# Editing an antibody Fv against a PLD domain-containing restriction endonuclease

The target was a restriction endonuclease PLD domain-containing protein from Lactobacillaceae.

Target sequence: MFSLILQSAKENDILFHIPIKAPKYANRFSTDRKDFTSSNINVCYGNGRKGKNGKVTPRNWFETQITVSVDITREPNYPKDKPFFLVTDDGYMFEAHTTAQNNKQLTAYGNDRIFGRWIKGRLVASGLLKPFDNKDGDPDRLGMVTEEMLKQSHMTTLELHKTNEKRLGKVFKRNEKNRLDKKQWTEEPLDVWTIHFCD

Starting heavy (HC) and light (LC) chains, each numbered sequentially: VH: EVQLVESGGGLVQPGGSLRLSCAASGFTFDDYRIHWVRQAPGKGLEWVAYIRPGSGTTYYADSVKGRFTISADTSKNTAYLQMNSLRAEDTAVYYCARPPDDEGGFKAYDDVFAYWGQGTLVTVSS VL: DIQMTQSPSSLSASVGDRVTITCRASQSVVLLLAWYQQKPGKAPKLLIYSANRLQSGVPSRFSGSRSGTDFTLTISSLQPEDFATYYCQQYFSERLTFGQGTKVEIK

A model of the two together, with the target as the first chain:
């Protein structure tokens, strides 16, 4: 007799484990790219965005990307091209996509703050992380996600598992500059994946 | 204040047709799925169909597919359920329903029903 | 379709009792399960979503929990206004399905 999970694995034997990179607390001011103090989950501490008037606006604190090793993204069943749903272990569902060269960035689709609301929201609720609007309000970098926080909360790795389910989801059209046009969209059957934290 | 008001119910013979309306107010109509859920007398709840008015996307339960058509008129903030080839088992109170207010892009709420109309009764009887 | 099986189909309890209603899904719905209360002649009222999240305005005596495909609604201290029929609903699949209902009667 197969369990529900074992049955799904045999039909869609597609599962990925994605480590979450974050600095040690002692390194939260490091400029070494290998410390991930301004990229990955901490991309909100990176360079702001230059608007049309030349003013630089800091990134929102919830803005989050997950940088994924090419060893994982090159697997033939790793999700790419179309957005897909992620169903979390605490009952949320949102659209995600893979972007950048070699699909190395896993991020929320159409709203780059949603992934951060999920991950950082859980860390805030557990008392490990202090929230901020952006880096300008956080000179001591108390809102930076650290390796210690992830270990203490058992959130060091994301496990993605493909389900047999599809759901209609939004697919945005691209404008003349090849950017997503959030005002023009269709609905298409999208794959549904579960996502949860593990060690 | 979010309000949903159903109308158009009544008595109809088997094989007949009826159109239900769901008049919506107090929210941006295009942003939310509008669902129809029915309840036969003395029975439980059964999901029927939904529409997302902004895209026109529809989805139907197998029990009504091919017989019912859901539509929306965004200028009137109204969803419609056109019911054709009615059968005795379609006898029910029909509710329209809407998900909770958006919580920052999480989609888990699109198919949960925080707001309901009062219902309109459809009786399919000779 | 994902079948939702509620138990018991009905129960009687006194004011102040702890009441537990269960709902079993025929396959995994993760945590995408809601609970509704329906009083006679009224539309259903959302109590709980995402298995254990309380809807705004719902009294704290209501709570939800999950163990695998088994879901539980608990009323910690039954009040006179809690007599009603309770339904679970899965929303993992777009083919939304409800349990058959549990009628709670106050002695």
């Amino acid at each position: 007799m197969f369990s529900l999970i074992l049955q799904s694995a045999k039909e869609n034997d597609i599962l990925f484990h994605i480590p979450i990179k974050a600095p040690k607390y002692a390194n939260r001011f490091s400029t070494d790219r290998k410390d991930f103090t301004s990229s990955n989950i901490n991309v909100c501490y990176g360079n702001g965005r230059k608007g049309k008037n030349g003013k630089v606006t800091p990134r929102n604190w919830f803005e989050t990307q997950i940088t994924v090793s090419v060893d994982i993204t090159r697997e033939p069943n790793y999700p790419k091209d179309k957005p897909f749903f992620l169903v979390t272990d605490d009952g949320y569902m949102f659209e995600a996509h893979t972007t950048a060269q070699n699909n190395k960035q896993l991020t929320a689709y159409g709203n780059d703050r949603i992934f951060g609301r999920w991950i950082k929201g859980r860390l805030v609720a557990s008392g490990l992380l202090k929230p901020f609007d952006n880096k300008d309000g956080d000179p001591d970098r108390l809102g930076m996600v650290t390796e210690e926080m992830l270990k203490q909360s058992h959130m060091t790795t994301l496990e993605l598992h493909k389900t047999n389910e599809k759901r209609l989801g939004k697919v945005f059209k691209r404008n003349e500059k090849n950017r997503l046009d959030k005002k023009q969209w269709t609905e298409e059957p999208l794959d549904v994946w579960t996502i949860h934290f593990c060690d | 204040e979010v309000q949903l008001v159903e109308s158009g119910g009544g008595l109809v013979q088997p094989g007949g047709s009826l159109r239900l309306s769901c008049a919506a107010s107090g929210f941006t109509f295009d942003d939310y799925r509008i669902h129809w859920v029915r309840q036969a007398p003395g029975k439980g709840l059964e999901w029927v169909a939904y529409i997302r008015p902004g895209s026109g996307t529809t989805y139907y339960a197998d029990s009504v597919k091919g017989r019912f058509t859901i539509s929306a008129d965004t200028s009137k903030n109204t969803a419609y359920l056109q019911m054709n080839s009615l059968r005795a088992e379609d006898t029910a109170v029909y509710y329209c329903a809407r998900p909770p207010d958006d919580e920052g892009g999480f989609k888990a709420y699109d198919d949960v029903f925080a707001y309901w109309g009062q219902g309109t009764l459809v009786t399919v009887s000779s | 379709d994902i079948q939702m099986t509620q138990s018991p189909s009905s129960l009687s309890a006194s004011v102040g009792d702890r009441v537990t209603i269960t709902c079993r899904a025929s396959q995994s719905v993760v945590l995408l399960l809601a609970w509704y209360q329906q009083k006679p002649g009224k539309a259903p009222k959302l109590l709980i979503y995402s298995a254990n999240r309380l809807q705004s305005g719902v009294p704290s005596r209501f709570s939800g929990s999950r163990s695998g495909t088994d879901f539980t609604l608990t009323i910690s201290s039954l009040q006179p206004e809690d007599f009603a029929t309770y339904y679970c609903q899965q929303y993992f699949s777009e083919r939304l399905t409800f349990g058959q209902g549990t009628k709670v009667e106050i002695k």

All structures and outcomes below were computed, and none was confirmed by experiment.

## Round 1: HC R52G/F106L and LC R53Y

HC R52 formed a salt bridge with target E187, HC F106 lay against target Y92, F94, I114 and W118, and LC R53 hydrogen-bonded to target D90 and Y92. With all three replaced, predicted affinity was far lower, and the starting design remained the current lead. No reliable pose emerged, so lost polar and aromatic contacts were only a plausible cause.

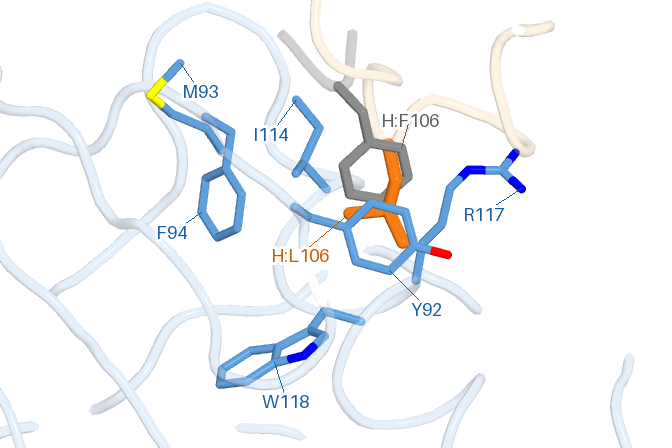
HC F106L, old side chain gray and new orange, among target residues in blue, including Y92, F94, I114 and W118. Throughout, dashed lines are the polar contacts of just the one model drawn; the text counts only contacts that most of the models share.

## Round 2: LC Q27S

LC Q27 had no lasting contact with the target. Serine left the prediction essentially unchanged and was not kept. It found no partner either, suggesting that this position mattered little here.

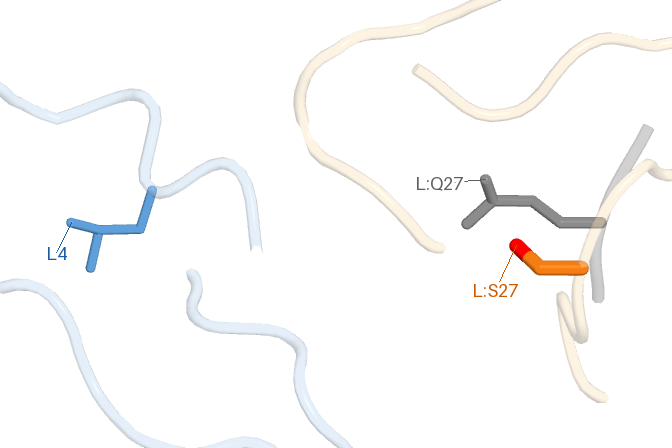
LC Q27S near target L4.

## Round 3: HC Y109K and LC L32V

HC Y109 grazed target Y92, while LC L32 rested on target V87 and G91. The variant came out behind in the prediction. Lysine made no stable contact and the shorter valine scarcely reached leucine's partners, so reduced packing may have been responsible.

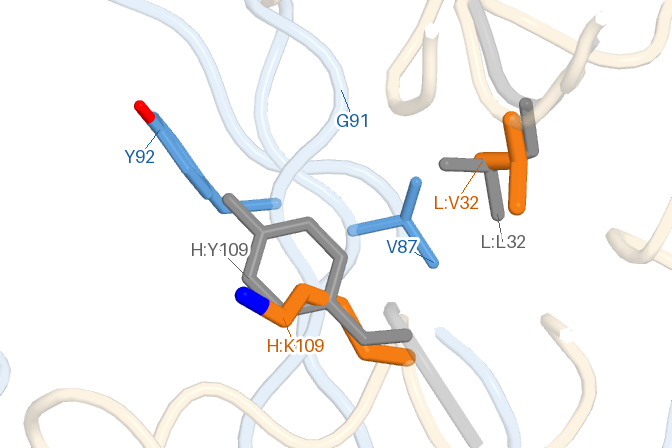
LC L32V and HC Y109K with target V87, G91 and Y92.

## Round 4: HC K107Y

HC K107, in CDR-H3, only brushed target M93. Predicted affinity was higher with tyrosine, and this design became the current lead. The new ring settled against target Y92 and F94, an aromatic surface that probably suited it better than a flexible, charged lysine.

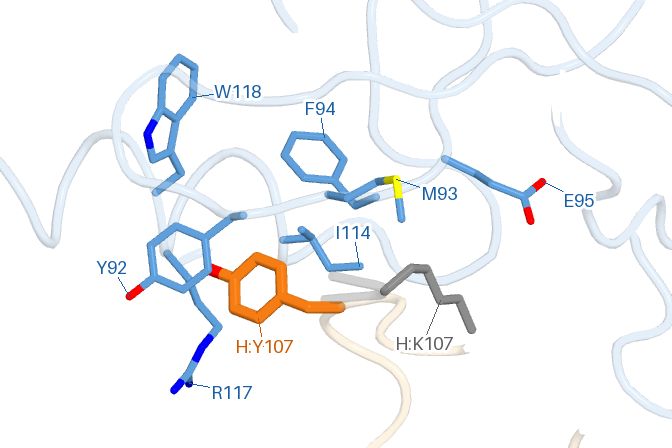
HC K107Y beside target Y92, M93 and F94.

## Round 5: HC Y107S and LC S50L

HC Y107 contacted target Y92 and F94, and LC S50 hydrogen-bonded to the backbone of target G91. This pair of edits was expected to give a much weaker binder. The complex could not be modelled confidently; losing the ring or crowding the backbone with leucine could each have contributed.

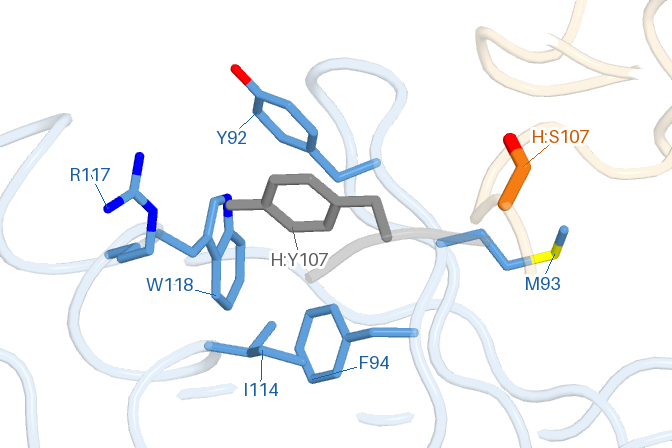
HC Y107S, laid onto the earlier pose, near target Y92 and F94.

## Round 6: HC T57S and LC Y91L

HC T57 touched target L168 and hydrogen-bonded to target E187, while the LC Y91 backbone bonded to target R167. The prediction put the variant behind the current lead. Both hydrogen bonds survived and serine no longer reached L168, a small difference that did not clearly explain the result.

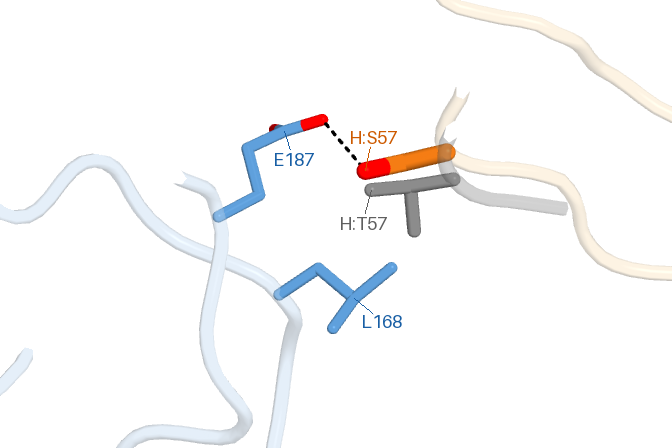
HC T57S with target L168 and E187.

## Round 7: HC D110N and LC V30F

HC D110 lacked a regular partner, and LC V30 sat against target V87. The variant came out ahead in the prediction, and both edits were carried forward. Phenylalanine spanned target V87, T163 and T194, asparagine grazed target M93, and neighbouring HC Y109 gained packing against target F85 and a hydrogen bond to target E95. Broader coverage, a better seated CDR-H3, or both may have helped.

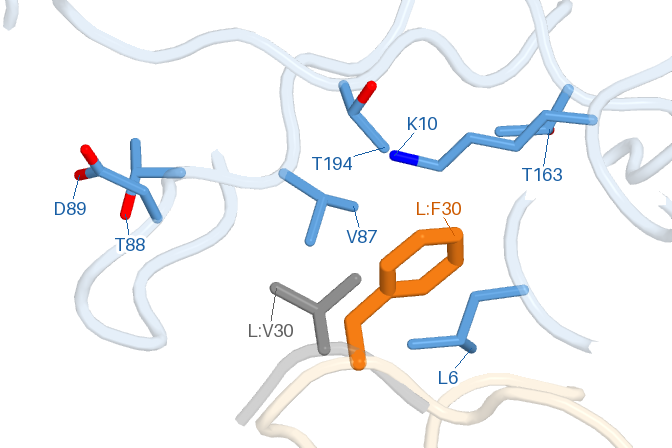
LC V30F among target V87, T163 and T194.

## Round 8: LC R53W/F92N

LC R53 formed a salt bridge with target D90 and a hydrogen bond with target Y92. LC F92 leaned on target E165, its backbone bonding to target R167. Predicted affinity fell sharply after the edits. No dependable pose remained, but tryptophan could not have supplied arginine's charge, nor asparagine an aromatic surface.

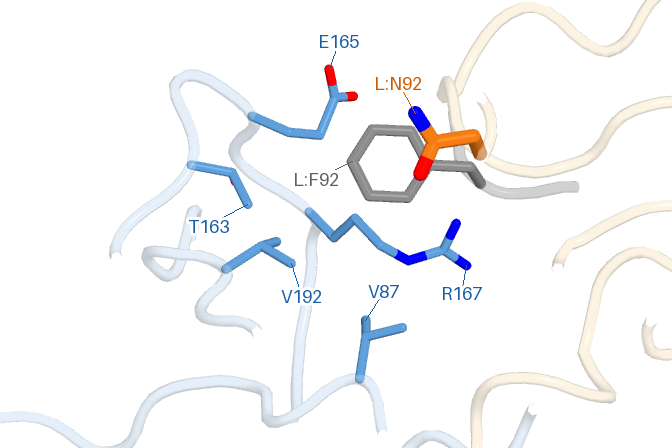
LC F92N, laid onto the earlier pose, near target E165, R167 and V192.

## Round 9: HC T57H/Y109F/D111W

HC T57 hydrogen-bonded to target E187, HC Y109 to target E95 and the K170 backbone, and HC D111 paired with target R167. The result was expected to be a weaker binder. In a shifted pose, histidine met target W185, phenylalanine moved to target Y92, and tryptophan hardly reached R167. The lost polar bonds had probably helped position the loops.

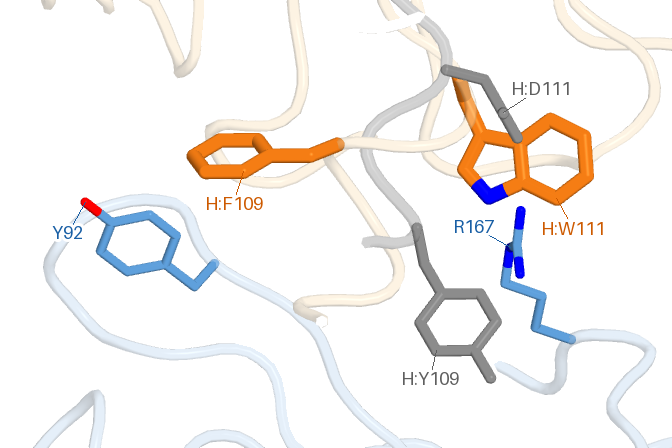
HC Y109F/D111W with target Y92 and R167, the old binder laid onto the new pose.

## Round 10: HC R52K/F106Y and LC E94Q

HC R52 engaged target W185 and E187, HC F106 lay between target Y92 and F94 and the helix bearing W118, and LC E94 contacted target R167 and L168. These conservative edits lowered predicted affinity. Tyrosine and glutamine preserved their contacts, and tyrosine added a hydrogen bond to the W118 backbone. Lysine lost W185 and E187 while staying near positively charged target K170, making it the likeliest cause.

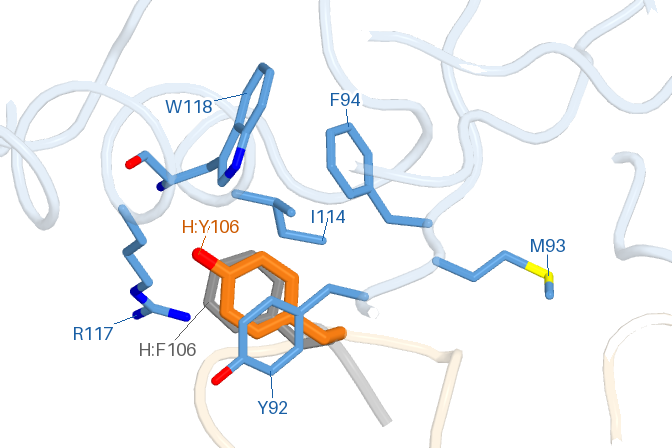
HC F106Y among target Y92, F94, I114, R117 and W118.

## Round 11: HC R52Y/Y109V/D111R

HC R52 and D111 formed salt bridges with target E187 and R167, respectively, and HC Y109 lay across target F85, E95 and G169. The variant finished far behind in the prediction. The pose moved: tyrosine hydrogen-bonded to target K170, valine retained only F85, and arginine faced R167. Lost salt bridges and added repulsion probably outweighed the new contacts.

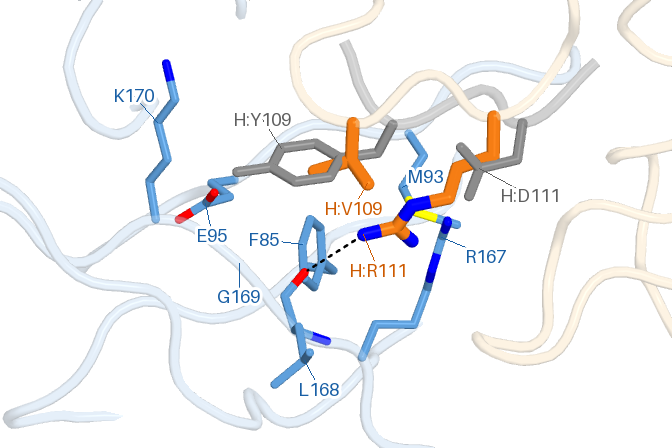
HC Y109V/D111R with target F85, E95, R167 and K170.

## Round 12: HC T57M/N110V

HC T57 hydrogen-bonded to target E187, and HC N110 skimmed target M93. Predicted affinity was lower than for the current lead. Methionine lay against target L168 and E187 without the hydrogen bond, while valine had no persistent contact. Losing a hydroxyl beside the carboxylate may have been costly.

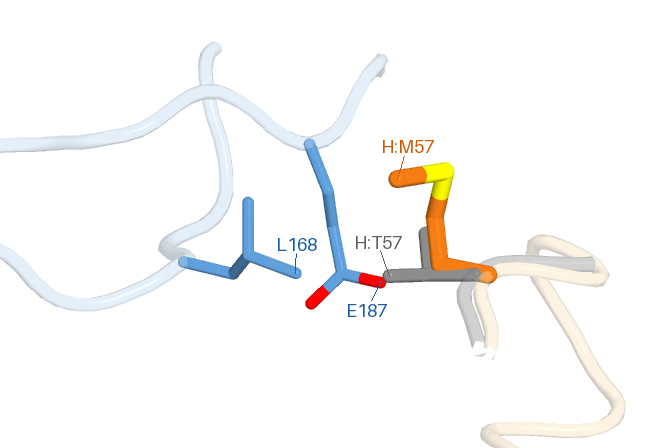
HC T57M beside target L168 and E187.

## Round 13: HC R33K/S55G and LC E94S

HC R33 and S55 both bonded to target E187, while HC R33 and LC E94 hydrogen-bonded to the target L168 backbone. The variant was expected to be a stronger binder and became the current lead. Lysine and glycine gave up those bonds, but serine hydrogen-bonded to target R167, HC Y50 to E187, and HC T57 to target W185. This rearranged network may have compensated, though no single edit could be credited.

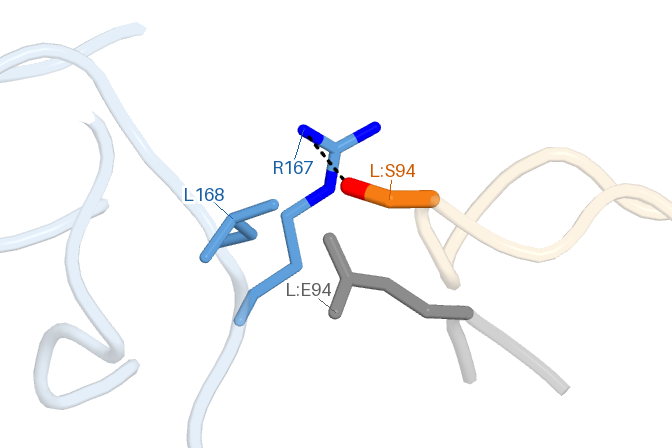
LC E94S with target R167 and L168.

## Round 14: HC Y50A/T57I/Y109F

All three original residues made hydrogen bonds: HC Y50 to target E187, HC T57 to target W185 and E187, and HC Y109 to target E95 and K170. Replacing them put the design behind in the prediction. The pose shifted, with alanine out of contact, isoleucine against K170 and W185, and phenylalanine still beside E95. Packing apparently could not replace the hydroxyl groups.

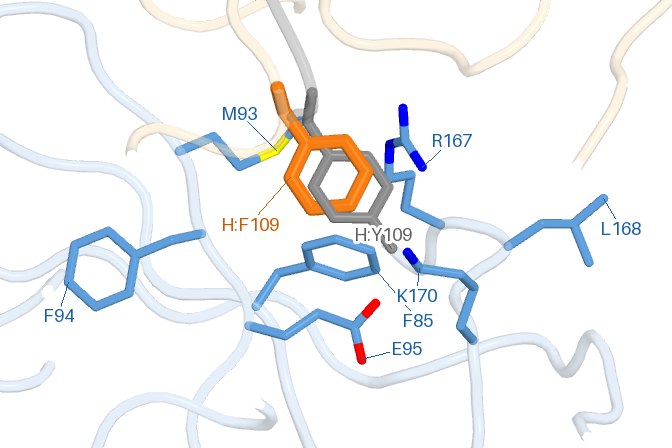
HC Y109F among target F85, M93, F94, E95 and R167.

## Round 15: HC G55Y and LC L31R/F92N

HC G55 lightly touched target W185, LC L31 rested on target D90 and G91, and LC F92 covered target M93, E165 and V192. Predicted affinity was much lower, and the edits were dropped. Without a trustworthy pose the cause stayed uncertain, although LC F92N had also accompanied the large loss in round 8.

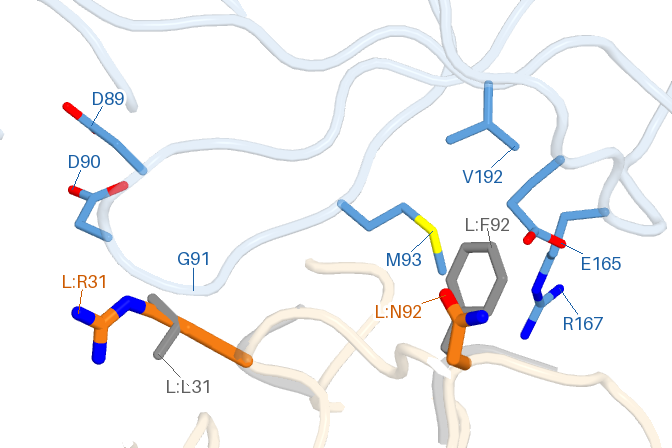
LC L31R/F92N, laid onto the earlier pose, near target D90, G91, M93, E165 and V192.

## The final design and what the predictions favored

The round 13 design was best overall, with far higher predicted affinity than the start and a confidently modelled interface. It carried HC R33K/S55G/K107Y/D110N and LC V30F/E94S.

Final sequences: VH: EVQLVESGGGLVQPGGSLRLSCAASGFTFDDYKIHWVRQAPGKGLEWVAYIRPGGGTTYYADSVKGRFTISADTSKNTAYLQMNSLRAEDTAVYYCARPPDDEGGFYAYNDVFAYWGQGTLVTVSS VL: DIQMTQSPSSLSASVGDRVTITCRASQSVFLLLAWYQQKPGKAPKLLIYSANRLQSGVPSRFSGSRSGTDFTLTISSLQPEDFATYYCQQYFSSRLTFGQGTKVEIK

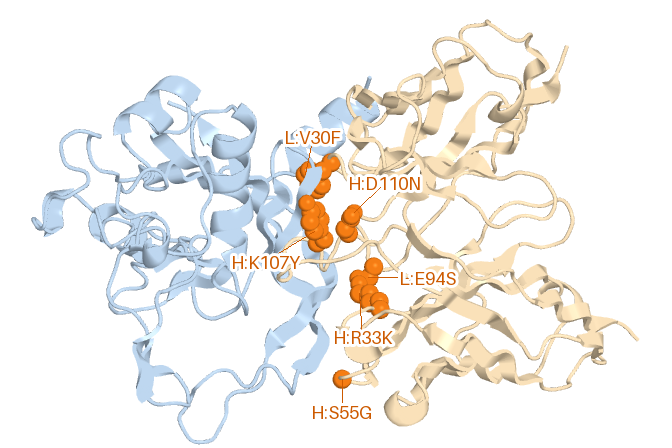
The final complex, with the target pale blue, the binder pale orange and side chains differing from the start as orange spheres.

The predictions favored aromatic packing: HC F106 and Y107 around target Y92, LC F30 over target V87, T163 and T194, and LC F92 against target M93, E165 and V192. Of these, only HC Y107 was tested alone.

They also favored complementary charges, with HC R52 facing target E187, HC D111 facing target R167 and LC R53 facing target D90. Hydroxyl-bearing side chains completed the interface: HC Y109 at target E95, HC Y50 and T57 at target E187, LC S50 at target G91 and LC S94 at target R167.

The changes to avoid, inferred from combined edits, were shrinking the aromatic residues, replacing those three charged residues, removing the hydroxyls, and putting arginine at HC position 111, opposite target R167.